A binder for this SAP domain-containing protein from Micrococcaceae faces a chemically mixed site. Much of it is loop, with aromatic and aliphatic side chains interspersed among charges of both signs. Covering the nonpolar groups risks stripping water from their polar neighbors, which then need new partners.

Target sequence: MNATDIPERPWLSPALDGTEFARWYWTKNELVAFARQQGIRTGGGKAELAGRLMAFLDGTPIPAPVVRKRAGKQLAPPLS

Starting design, a helical minibinder of 94 residues: SRLARFFERLRFILREFDRQRGRLSPEDVAALAQFRANVGGVARSNGVSLAEFYRRLERREFGTFSPSSIDDFAEFERDNPETIARLERILRRN

Co-folded model of the target and the binder:
């Protein structure tokens, strides 16, 4: 393997799975911004927030969704 | 200033990693990838692309960077002690 090929961190998006999310460092600002975009609670410490986001990315149901843009009972799939 | 000394050290660190790239183990590469991920987050906090952040750093245009960048790196160091230890070993290698 060529050591000069340094991998780039993927975009933090709903398509990213929790395993890949956990392999990378994210700043708190990035985690907060992503959580807000997804309607996920941003309170608590950074570690708790990261845990909530990892669960979301792994497809674990959020106990009480109210109004959600994510997949569910709404319209056709939003992402392509 | 303290801000200027911080970014001068960051500039040195990034240049040194580039200079040593042919001698990096897979573990070194993984640690550097995480360090660069943090730099990307810091660039976003400063409202610039990663490429523009590197350009300003290389040209020593430190006055355009927020002092909060120091806090972001302090958070990285606190959260990633083993990564930092590995990066420090790389820097000691001559």
């Amino acid at each position: 393997m060529n050591a000069t090929d340094i991998p780039e961190r993927p975009w933090l998006s709903p398509a990213l799975d929790g395993t890949e999310f956990a392999r990378w460092y994210w700043t708190k600002n990035e985690l907060v911004a992503f959580a807000r975009q997804q309607g996920i609670r941003t309170g608590g410490g950074k570690a708790e927030l990261a845990g909530r986001l990892m669960a979301f990315l792994d497809g674990t149901p959020i106990p009480a969704p109210v109004v959600r843009k994510r997949a569910g009972k709404q319209l056709a799939p939003p992402l392509s | 200033s303290r801000l200027a000394r911080f970014f001068e050290r960051l500039r040195f660190i990034l240049r040194e990693f580039d200079r040593q790239r042919g001698r990096l183990s897979p573990e070194d590469v993984a640690a550097l990838a995480q360090f660069r991920a943090n730099v990307g987050g810091v660039a976003r906090s400063n409202g610039v692309s990663l490429a523009e952040f590197y350009r300003r750093l290389e040209r020593r245009e430190f006055g355009t960077f927020s002092p909060s960048s120091i806090d972001d790196f302090a958070e990285f160091e606190r959260d990633n002690p083993e990564t930092i230890a590995r990066l420090e070993r790389i820097l000691r290698r001559n």

All structures and binding outcomes described here were computed rather than measured. The starting design could not be placed on the target with confidence, and each variant was made from, and compared with, the best design so far.

## Variant 1: Q34M

Q34M replaced a polar amide in binder helix 2, which had no assignable contacts, with a flexible thioether. Following this mutation, the binder was predicted to bind more weakly. Its placement remained uncertain. The loss of side-chain hydrogen bonding may have mattered, and Q34 was retained.

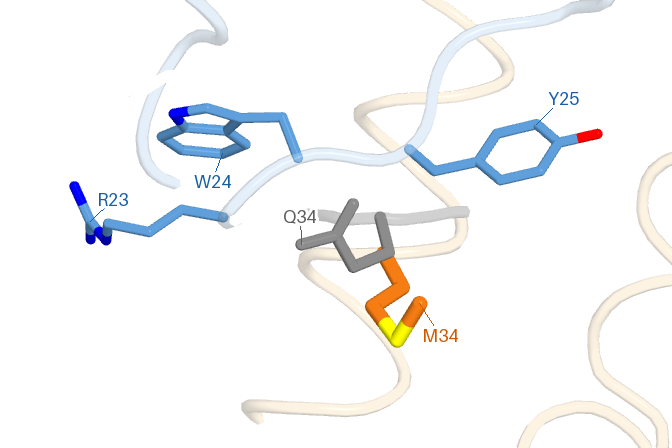
Q34M beside target R23, W24 and Y25, with the old side chain in gray, the new one in orange and target residues in blue. In every panel, a dashed line is a polar contact in that particular model; only those that persist from model to model count as bonds in the text.

## Variant 2: G41I

G41I added a branched side chain to helix 2, at a glycine with no known target partner. The computed verdict was a loss. No reliable binding mode emerged, so crowding by the added bulk was only a conjecture.

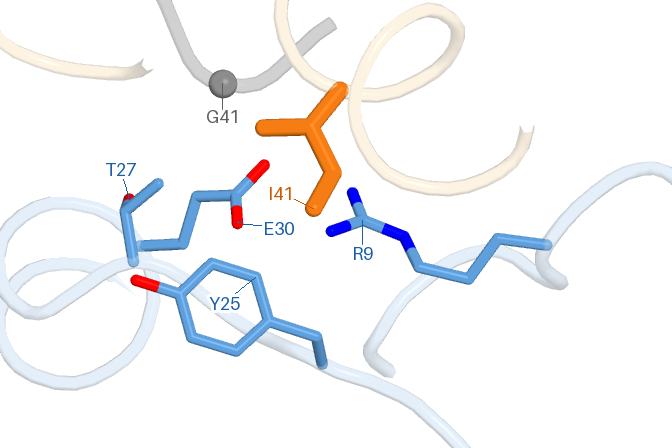
G41I with target R9, Y25, T27 and E30.

## Variant 3: V29L

V29L lengthened a nonpolar side chain early in helix 2, whose contacts were likewise undefined. Its predicted effect on binding was unfavorable. The complex stayed unresolved and offered no explanation.

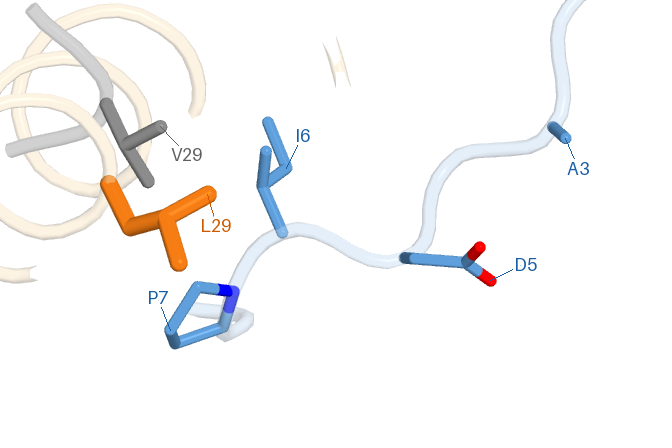
V29L with target A3, D5, I6 and P7.

## Variant 4: A37I

A37, midway along helix 2 and without established contacts, became isoleucine. Against the target, A37I was predicted to perform worse than the best design so far. Docking was still uncertain, although the result suggested little room for a larger side chain.

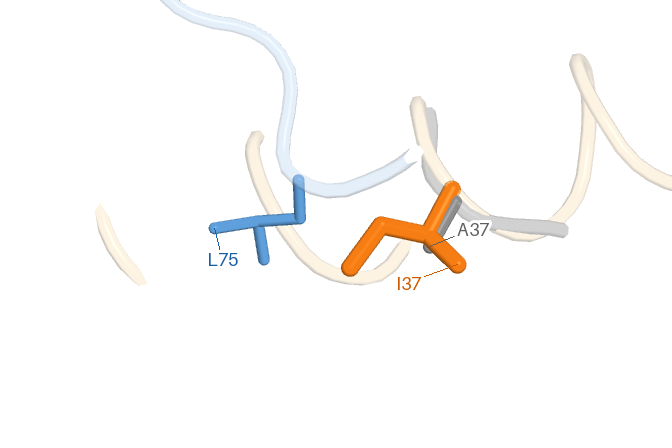
A37I near target L75, with the old binder superimposed on the new pose.

## Variant 5: L24M

L24M exchanged one hydrophobic residue for another in the binder loop preceding helix 2, where no contact could be assigned. The variant was expected to bind about as strongly as before. This conservative mutation left the placement unsettled and was not adopted.

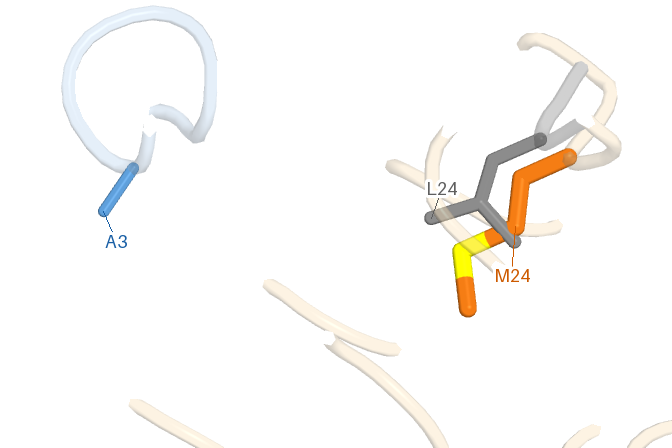
L24M near target A3.

## Variant 6: D72T

D72T removed a negative charge from binder helix 4, at a position with no identified partner. With threonine there, predicted binding weakened. The carboxylate may have been useful near the target's basic residues, but there was no trustworthy geometry to confirm this.

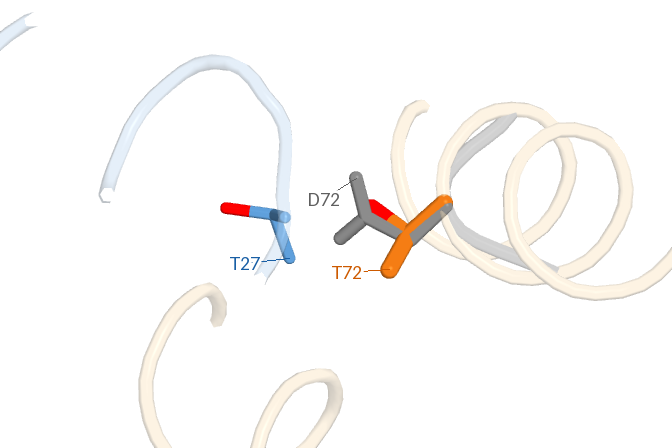
D72T near target T27, with the old binder superimposed on the new pose.

## Variant 7: Q34I

Q34I put a β-branched hydrocarbon in place of the helix 2 glutamine, whose contacts were still unknown. The prediction returned a loss, again without a dependable orientation. Methionine and isoleucine differ in shape but both lack an amide, which pointed tentatively to a polar role for Q34.

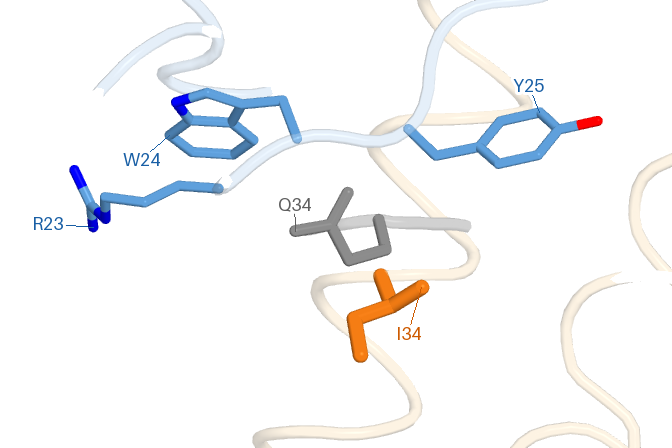
Q34I with target R23, W24 and Y25.

## Variant 8: F76Q

F76Q replaced an aromatic ring in helix 4, not yet tied to any target residue, with an amide. The modelled effect on binding was unfavorable, and the binder's position remained ambiguous. The ring may have supplied packing, either within the binder or against the target.

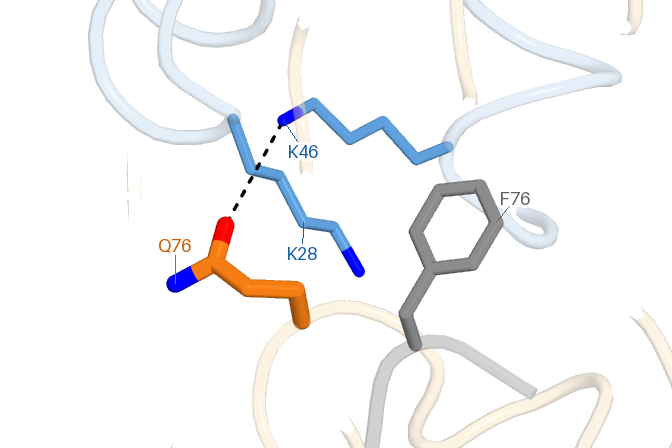
F76Q with target K28 and K46, the old binder being superimposed on the new pose.

## Variant 9: E75N

E75N shortened and neutralized an acidic residue of helix 4 that had no defined contacts. In the prediction, it fared worse than the best design so far. No credible complex was obtained, but this result and D72T together hinted that negative charge on this helix was useful.

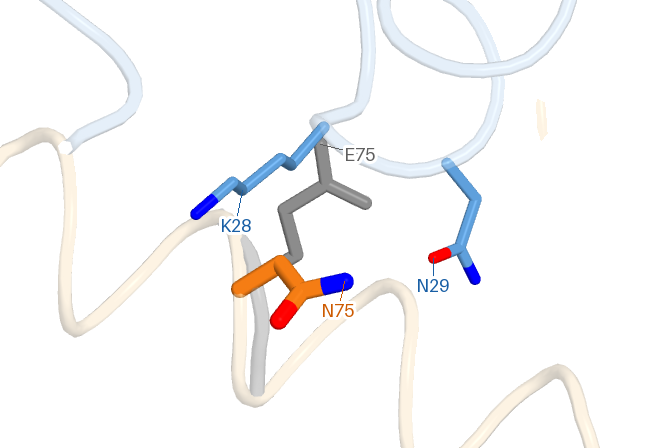
E75N with target K28 and N29, the old binder being superimposed on the new pose.

## Variant 10: A37L

A37L enlarged the helix 2 alanine, still without a known partner, to leucine. The variant was expected to bind less strongly, and it too could not be placed reliably. Because leucine suits helices well, size seemed a likelier problem than the β-branching of the earlier isoleucine.

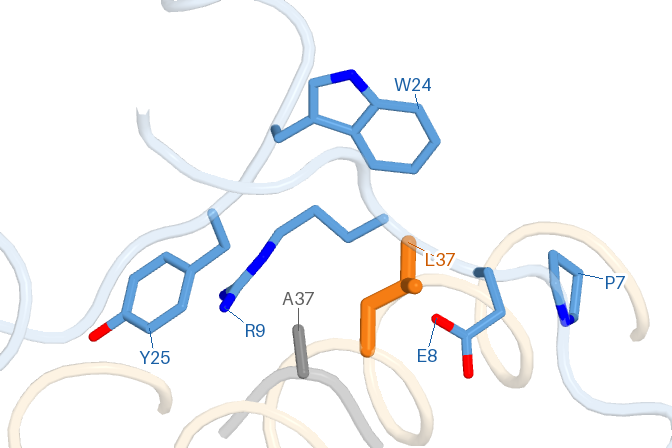
A37L with target P7, E8, R9, W24 and Y25.

## Variant 11: F76W

F76W kept an aromatic residue in helix 4 but enlarged the ring, with no contacts established for the original. After this mutation, computed binding was weaker. The arrangement remained uncertain, so the cause was unclear, but aromatic character alone was apparently insufficient.

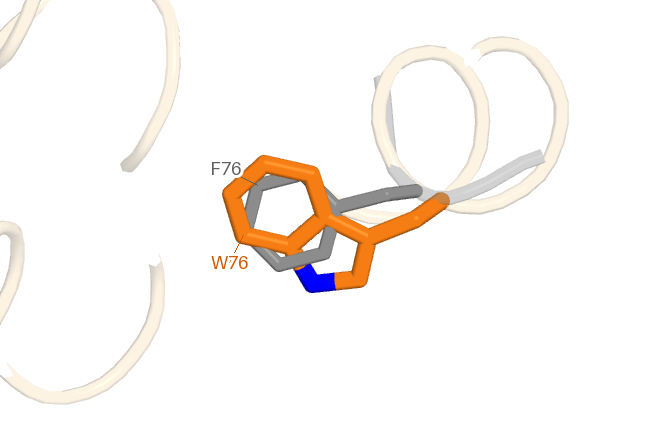
F76W, with the old binder superimposed on the new pose and no target residue close enough to be drawn.

## Variant 12: V29R

V29R introduced a long, positively charged side chain at the helix 2 valine, whose partners were undetermined. The computed verdict was neutral, and no clear binding mode appeared. Nothing showed why arginine was tolerated where leucine was not. The starting design remained the best design so far.

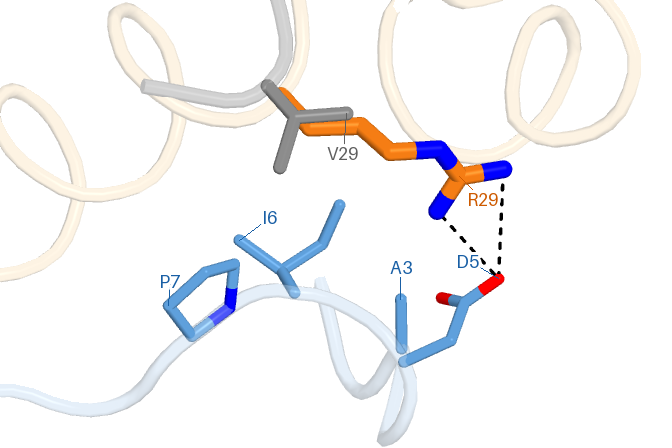
V29R with target A3, D5, I6 and P7.

## Variant 13: A37G

A37G removed the methyl group of the helix 2 alanine, which had no assignable contacts. The predicted effect on binding was favorable, and the mutation was carried forward.

The binder now adopted a defined position, with the backbone of G37 hydrogen-bonding to target R9. Glycine usually destabilizes a helix, but here it probably let the main chain approach the target more closely. That reading also fitted the losses with isoleucine and leucine.

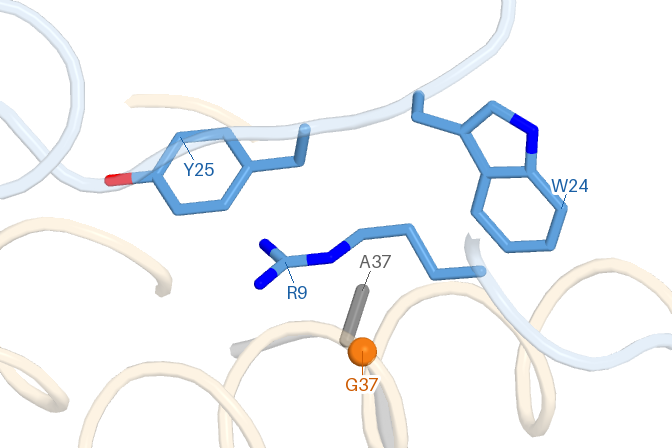
A37G with target R9, W24 and Y25.

## Variant 14: R36M

Binder R36, adjacent to the new glycine in helix 2, lay against target I6. R36M replaced it with an uncharged side chain that was also long and flexible. This variant was predicted to outperform the best design so far, and it was retained alongside A37G.

M36 made no persistent contact with the target, so the contacts did not account for the gain. One possibility was that a charged guanidinium group had been costly to hold beside a hydrophobic isoleucine.

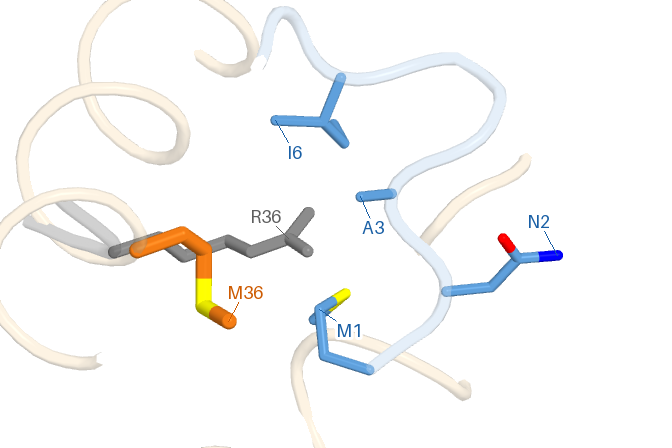
R36M with target M1, N2, A3 and I6.

## Variant 15: Q34T

In the best design so far, Q34 of helix 2 hydrogen-bonded to the backbone of target R23 and Y25 and rested against target W24. Q34T substituted a shorter polar residue. The variant was expected to bind far less strongly and was discarded.

The binder could no longer be placed with confidence. Glutamine can both donate and accept hydrogen bonds at the end of a long side chain, which suits exposed peptide groups. Threonine probably lacked the reach, just as methionine and isoleucine had lacked the polar group.

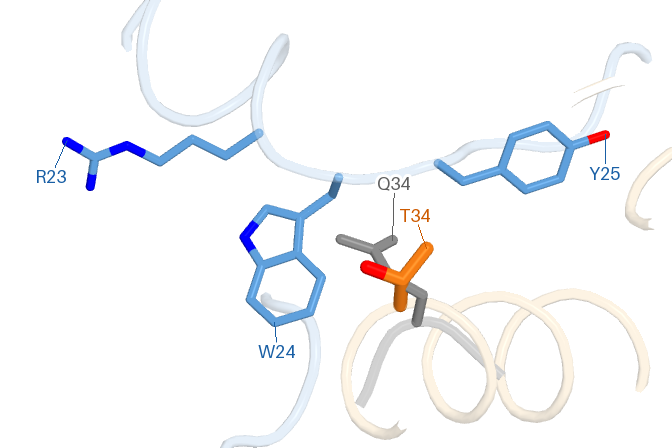
Q34T with target R23, W24 and Y25.

## Variant 16: S69L

S69, in binder helix 4, had no lasting contact with the target. S69L replaced its small hydroxyl-bearing side chain with a larger hydrophobic one. Following this mutation, the binder was predicted to bind much more strongly, and L69 joined G37 and M36.

L69 made no stable target contact either, but the binder shifted on the site. Binder M36 now met target I6, while binder N38 lay against target Y25 and hydrogen-bonded to its backbone. Binder V29 and L32 lost contact with target I6, and binder A33 with target W24. The benefit was presumably indirect: leucine may have stabilized helix 4 or altered its packing within the binder, seating helix 2 differently.

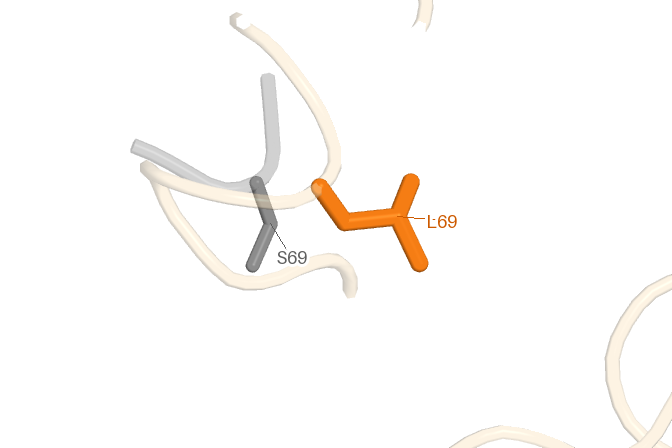
S69L, with no target residue close enough to be drawn.

## Variant 17: F76W

F76W was made on the design carrying R36M, A37G and S69L, in which F76 of helix 4 packed against target Y25. The computed verdict was a loss, and phenylalanine was kept.

W76 still contacted target Y25 and added a hydrogen bond to it through its own backbone. Binder L14 also reached target M1, and binder N38 reached target W24. The added contacts did not explain the decline. Since glutamine and tryptophan had also lost in the starting design, phenylalanine may have offered the best match of size and hydrophobicity among the three.

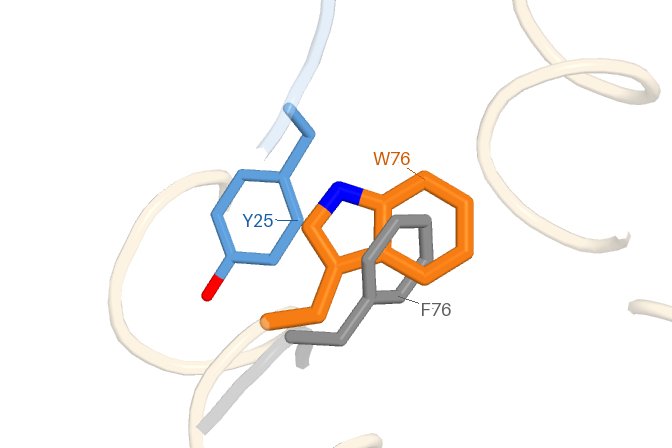
F76W beside target Y25.

## What the predictions favor at this site

The best design overall was variant 16, carrying R36M, A37G and S69L. It had a confidently modelled interface and far better predicted binding than the starting design.

Final sequence: SRLARFFERLRFILREFDRQRGRLSPEDVAALAQFMGNVGGVARSNGVSLAEFYRRLERREFGTFSPSLIDDFAEFERDNPETIARLERILRRN

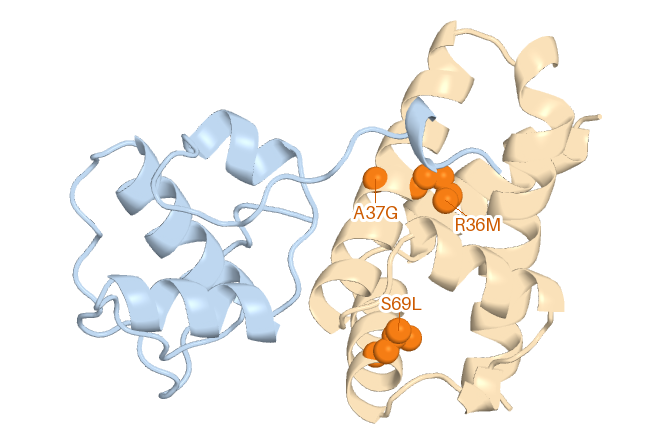
The final complex, with the target in pale blue, the binder in pale orange and side chains that differ from the start as orange spheres.

The predictions favored a helix 2 that approached the target's loops closely and paired with their backbone. Binder Q34 bonded to the main chain of target R23 and packed on target W24, and its long amide was preferred to every replacement tried. Binder N38 supplied a second amide for the backbone of target Y25. Glycine was favored at binder positions 37 and 41, and in the final model it was the G41 backbone that bonded to target R9. Binder R44, which was not varied, formed a salt bridge with target E8, bonded to the backbone of target R9 and P10 and lay against target W11, despite the nearby like charge of R9.

Helix 4 contributed an aromatic ring flanked by acids. Binder F76 packed against target Y25, while binder E75 and D79 each hydrogen-bonded to that tyrosine and formed a salt bridge with target K46. Binder D72 and E75 also touched target T27. Further packing came from binder M36 and L50 on target I6, A33 on target P7, V42 on target Y25 and T27, and D18 and Y54 on target M1. Uncharged methionine was preferred to arginine at binder position 36, and leucine to serine at position 69, outside the contact surface.

The predictions argued against bulk at binder positions 37 and 41, shorter or nonpolar substitutes for Q34, neutralizing D72 or E75, and glutamine or tryptophan at position 76. The evidence for positions 41, 72 and 75 was weaker, because they were varied only before the binder had a defined placement.